User: The target is a bacterial RNA-binding protein, or one domain of it: MCQIRIKGHLGHRWTDWFESLTIILEEDGNTLLTGLVVDQAALYGILKKVRDLGMPLLSVNFVEAGPQDTSRE

The starting design is a 73-residue minibinder: SDEEEDDIRWFAEVLRVVVKQALKELRRRRENGEGEEVLKEILQQFLTFKNIFVNEFGDEELFEEIVKAILAA

Here is the predicted structure of the unmutated complex.
Amino acid sequence: MCQIRIKGHLGHRWTDWFESLTIILEEDGNTLLTGLVVDQAALYGILKKVRDLGMPLLSVNFVEAGPQDTSRE
Amino acid sequence: SDEEEDDIRWFAEVLRVVVKQALKELRRRRENGEGEEVLKEILQQFLTFKNIFVNEFGDEELFEEIVKAILAA
Repeated sequence: MCQIRIKGHLGHRWTDWFESLTIILEEDGNTLLTGLVVDQAALYGILKKVRDLGMPLLSVNFVEAGPQDTSRE
Repeated sequence: SDEEEDDIRWFAEVLRVVVKQALKELRRRRENGEGEEVLKEILQQFLTFKNIFVNEFGDEELFEEIVKAILAA
């Protein structure tokens, strides 16, 4: 489970850029990227894509994928 | 390389956001008597990012220097 918050609004049509993360436009002018991230390498890949957007990073929260993890374990 | 240096600078920015948020949460939640629980959460987040850094850059000493620099600011 991953929650990444950035400053500014990003269009929902960019969901496939973030490998199935959900894009939520918050009323305060921020964008929340949320969803399942299978491992730490995938999390880093997402953060590099955030860098490429050029939008300020506000917060990162990563919860270990537990019984819901469908990747190799 | 120039790409690796850019990746490290971005990772340092991510760490700065994570540490700053962690310190805010620690202070707030210790006031509510949740200090032990929030410390566990902070440690888990810290280990996640340490593992990513070491896997990507192979330099645990540099990770520690970055964290020290963030805390000194």

Where does it sit?

Advisor: Its first two helices lie against the target's helix from Q40 to R51 and the mostly strand segment from L57 to E64. All structures and binding effects here are computed, so experiments might disagree. From here on, residues are the binder's unless marked as the target's.

User: F11, in helix 1, rests against target Y44. What does F11M do to binding?

Advisor: Predicted binding becomes stronger, making this the working design, the base for further mutations. M11 still touches target Y44, while D6, D7 and V14 gain contacts with target R51, K48 and L47, respectively. Flexible methionine may let the helix settle closer.

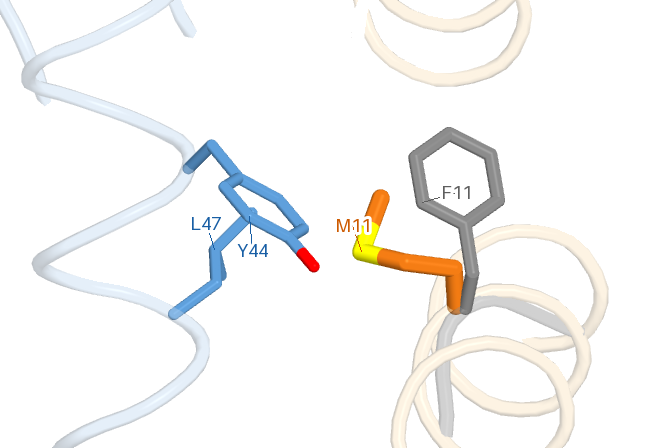
F11M beside target Y44 and L47, with the old side chain gray, the new one orange and target residues blue. Each close-up shows one of several predicted models, with close polar atoms joined by dashes; the text counts only contacts that most of the models share.

User: E56, in helix 2, also meets target Y44. Is binding lost with E56I?

Advisor: Yes, predicted binding declines, so E56 stays. I56 touches target Y44, but I52 no longer does, suggesting that the branched side chain disturbs nearby packing.

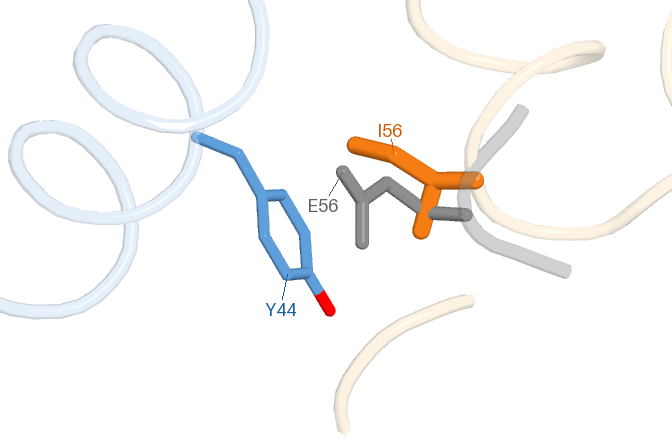
E56I beside target Y44.

User: Q21, in helix 1, grazes target S59 and V60; N55, in helix 2, has no stable contact. Is Q21N+N55T likely to strengthen binding?

Advisor: Yes, it is predicted to, and both join the working design. The shorter N21 hydrogen-bonds to the backbone of target L58, while T55 finds no steady partner. That bond may help, but neither mutation is tested alone.

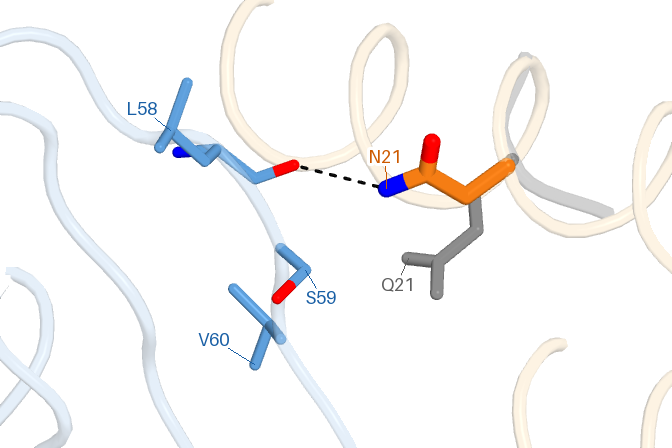
Q21N beside target L58, S59 and V60.

User: Q45, in helix 2, hydrogen-bonds to the backbone of target F62. Claim: Q45L and the working design bind about equally. True or false?

Advisor: False; the variant is predicted to bind better and is carried forward. L45 nestles against target V60 and F62, and V18 also reaches that valine, though N21 loses its backbone bond. Covering these hydrophobic side chains probably outweighs the lost hydrogen bonds.

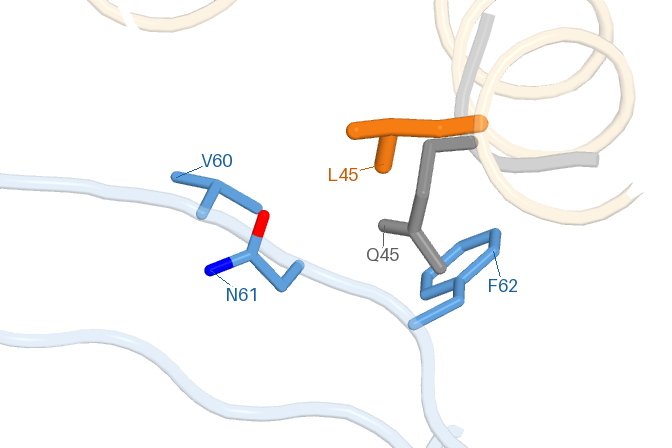
Q45L beside target V60, N61 and F62, with the old binder overlaid on the new pose.

User: In helix 2, E37 has no lasting contact and E41 brushes target F62, V63 and E64. How does E37R+E41R affect binding?

Advisor: Modelled binding becomes weaker, so the pair is dropped. R41 leans on target F62, but T48 loses target Q40, and N21 trades target S59 and N61 for the backbone of target L58. Either mutation could be responsible.

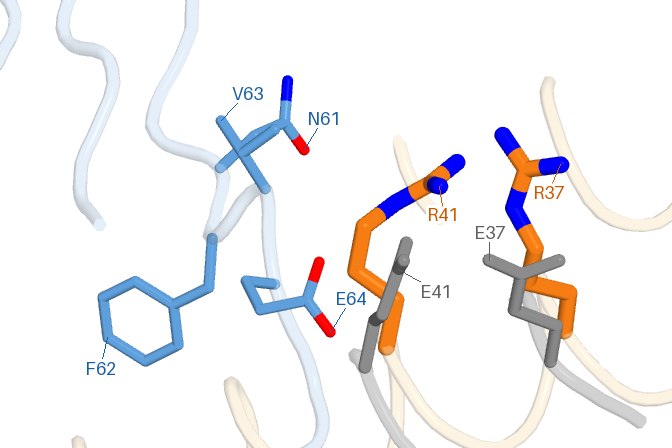
E37R+E41R with target N61, F62, V63 and E64.

User: Q44, in helix 2, lies against target F62. Is binding lost with Q44L?

Advisor: No, it's predicted to be preserved, and Q44 stays. Leucine touches the same ring, so extra hydrophobicity here apparently adds little.

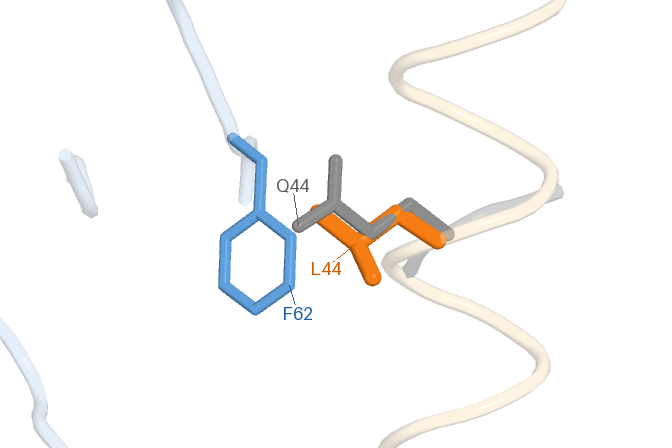
Q44L beside target F62.

User: D6, in helix 1, hydrogen-bonds through its backbone to target R51. Is D6E likely to strengthen binding?

Advisor: No, the prediction is neutral, and D6 remains. E6 only grazes that arginine, so the bond seems dispensable.

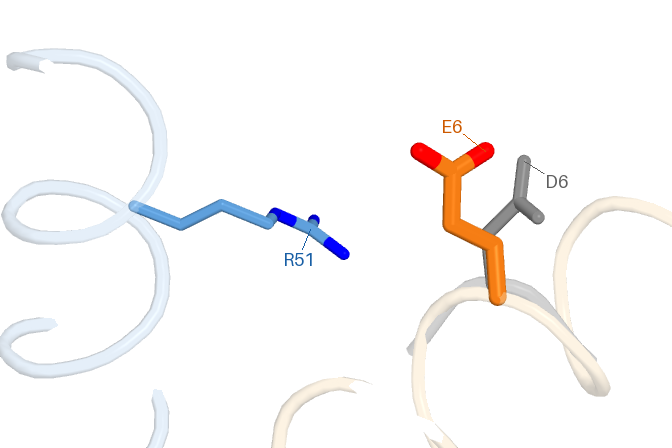
D6E beside target R51.

User: Nearby E3 has no steady contact. Claim: E3Q+D6E binds about as well as the working design. True or false?

Advisor: False; computed binding is worse, and the variant is set aside. E6 keeps the backbone bond, but losses include D7's salt bridge to target K48. Since D6E alone is neutral, E3Q or the combination seems responsible, perhaps by removing negative charge near target K48 and R51.

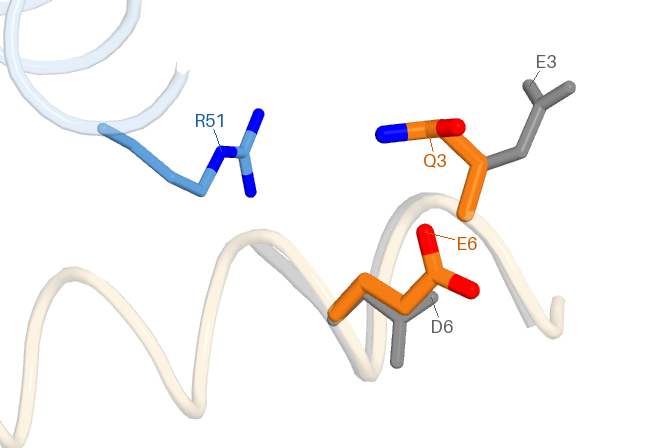
E3Q+D6E beside target R51.

User: E34 and K40, in helix 2, lack stable target contacts. What consequence does E34A+K40R have?

Advisor: Essentially none for predicted binding, so neither is kept. R40 forms a salt bridge with target E64, but such pairs often gain little when water competes for them. N21 again switches to the backbone of target L58.

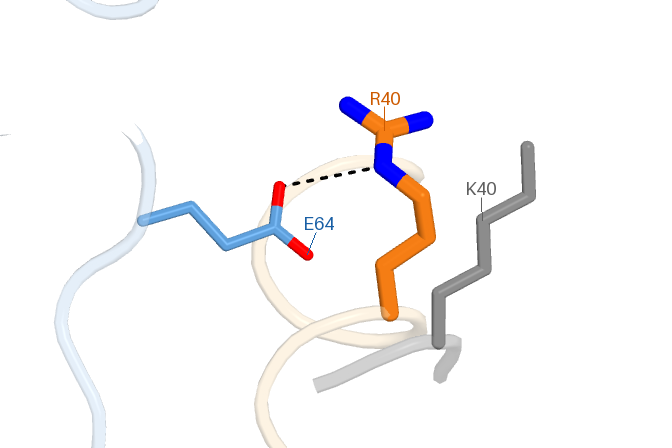
K40R beside target E64.

User: F49, in helix 2, sits against target L43, L47 and V60. Is binding lost with F49L?

Advisor: Yes, modelled binding declines, so F49 stays. L49 only just reaches target L47. Leucine is probably too small to span this hydrophobic patch between the target's helix and strand.

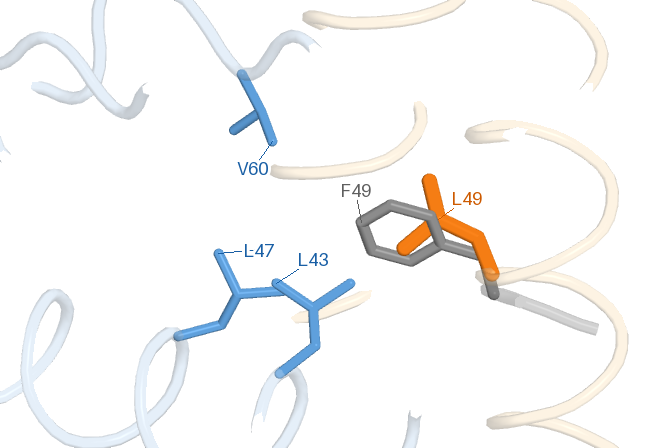
F49L beside target L43, L47 and V60.

User: F57, in helix 2, contacts target Y44. Is F57Y likely to strengthen binding?

Advisor: No, it is predicted to weaken it, and F57 remains. Y57 keeps the contact and adds a hydrogen bond to target Y44, but T55 loses one it has by now formed with target Q40. The new bond may not repay that loss and the cost of stripping water from the hydroxyl.

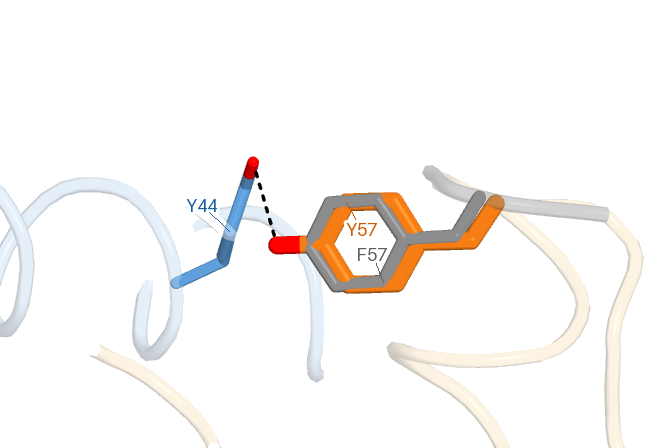
F57Y beside target Y44.

User: Back to K40, without a steady partner, and E41, skimming target F62 to E64. Claim: K40R+E41R leaves binding about equal. True or false?

Advisor: False; the variant is predicted to bind worse and is dropped. R40 forms no salt bridge this time, R41 only brushes target F62, and N21 and F49 lose contacts. Both variants containing E41R fare worse, which casts suspicion on it without isolating it.

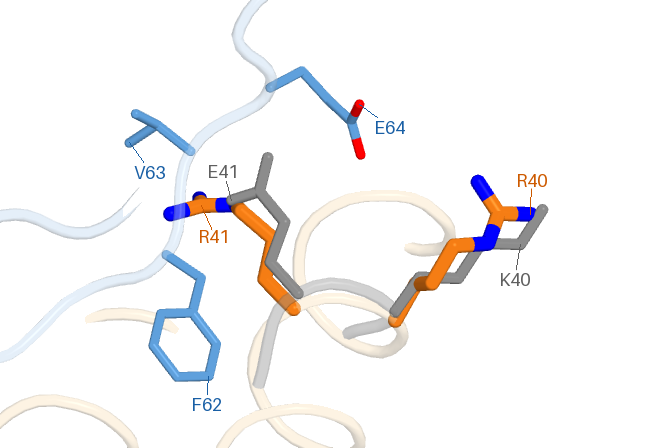
K40R+E41R beside target F62, V63 and E64.

User: E25, in helix 1, makes no lasting target contact. What does E25K do to binding?

Advisor: Computed binding becomes weaker, so E25 stays. K25 hydrogen-bonds to target N61, while N21 loses its own bond to that residue and F49 loses target L43. Lysine may displace an existing interaction instead of adding one.

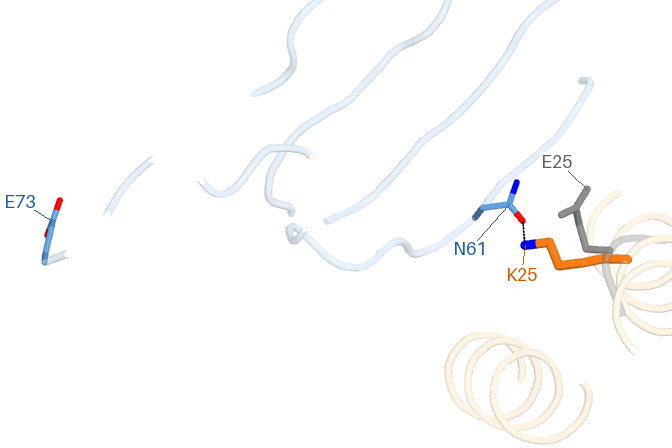
E25K with target N61 and E73.

User: Is binding lost with E41A, which trims the glutamate near target F62 to E64?

Advisor: Yes, predicted binding declines, and E41 is retained. A41 scarcely touches target F62, and N21 and T48 lose contacts. Every variant replacing E41 fares worse, suggesting that the glutamate itself matters, though its faint contacts don't explain why.

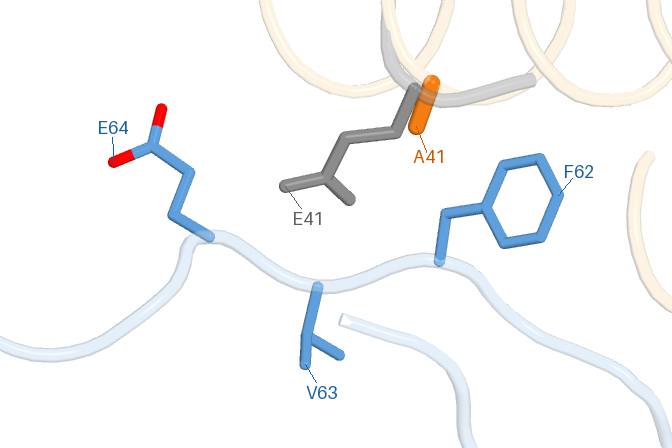
E41A beside target F62, V63 and E64.

User: K24, in helix 1, has no stable target partner. Is K24R likely to strengthen binding?

Advisor: No, it's predicted to be neutral, and K24 stays. Arginine keeps the charge and finds no partner either, so the interface probably changes little.

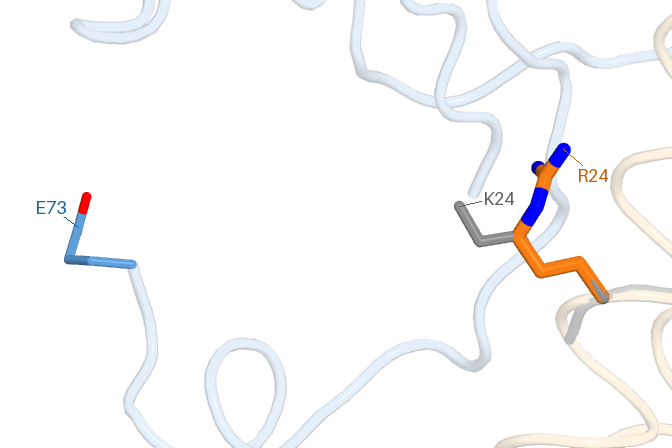
K24R with target E73.

User: W10, in helix 1, presses against target L47, V50 and R51 and hydrogen-bonds to that leucine's backbone. N21 touches target S59 and bonds to target N61. Claim: W10M+N21S binds about as well as the working design. True or false?

Advisor: False; predicted binding is far worse, and the pair is discarded. M10 touches target Y44, L47, K48 and R51 but lacks tryptophan's ring NH for the backbone bond. S21 has no steady contact, and D7's salt bridge to target K48 and T55's bond to target Q40 disappear. Two anchors may be lost at once, though their shares can't be separated.

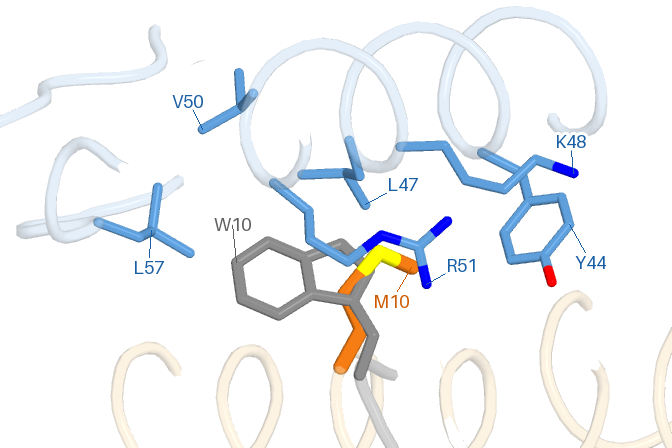
W10M among target Y44, L47, K48, V50, R51 and L57.

User: I52, in helix 2, fits against target Q40, L43 and Y44. Is binding lost with I52Q?

Advisor: Yes, predicted binding falls sharply, so I52 stays. The variant can't be placed reliably on the target, leaving its contacts unknown. A polar amide plausibly suits this largely hydrophobic spot poorly.

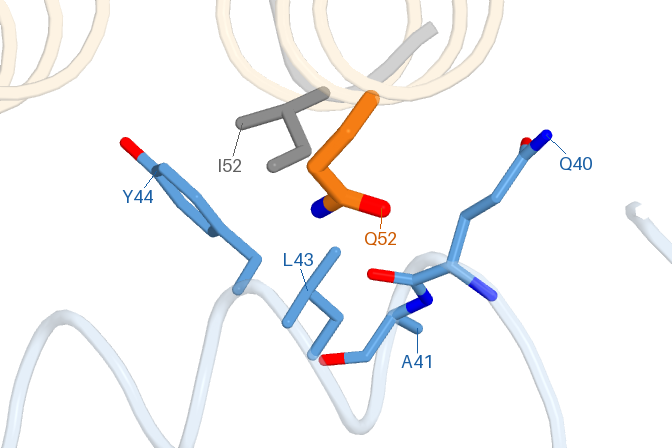
I52Q with target Q40, A41, L43 and Y44.

User: Returning to E25, which lacks a steady contact, is E25R likely to strengthen binding?

Advisor: No, it is expected to weaken it, and E25 remains. Like lysine, R25 bonds to target N61 while N21 shifts to the backbone of target L58. That shift also occurs in the neutral E34A+K40R, so the charge reversal itself may contribute.

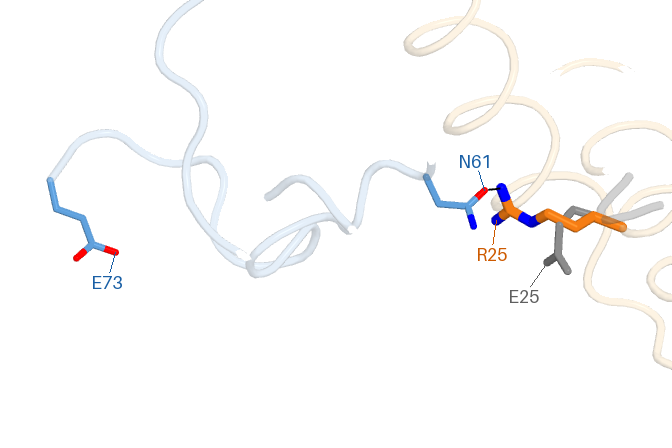
E25R with target N61 and E73.

User: Which design is best overall?

Advisor: F11M+Q21N+Q45L+N55T, which has a confidently modelled interface and is predicted to bind far better than the start: SDEEEDDIRWMAEVLRVVVKNALKELRRRRENGEGEEVLKEILQLFLTFKNIFVTEFGDEELFEEIVKAILAA

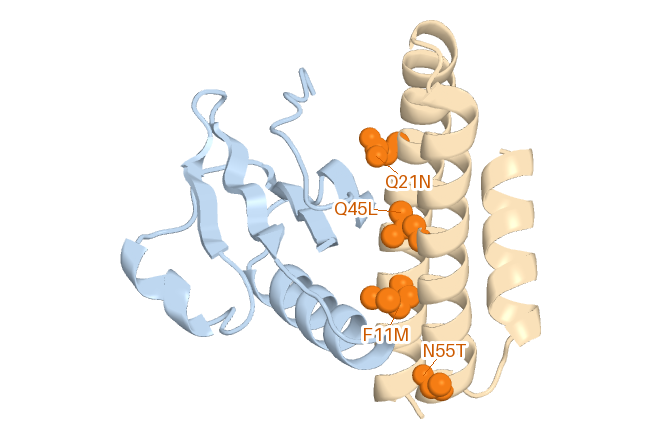
The final complex, with the target pale blue, the binder pale orange and side chains that differ from the start as orange spheres.

User: What does this target want from a binder?

Advisor: The predictions favor a hydrophobic core: a large ring at 49 over target L43, L47 and V60, isoleucine at 52 against target L43 and Y44, leucine at 45 on target V60 and F62, and flexible methionine at 11 beside target Y44. They also favor keeping W10 and N21, judged together, which combine packing with hydrogen bonds. Around that core, they favor an acidic start to helix 1, with D7 facing target K48 and R51, and glutamate at 25, 41 and 56.

They argue against shrinking 49, making 52 polar, adding a hydroxyl at 57, or placing positive charge at 25 or 41. An added hydrogen bond or salt bridge does not reliably improve predicted binding, especially when existing contacts give way.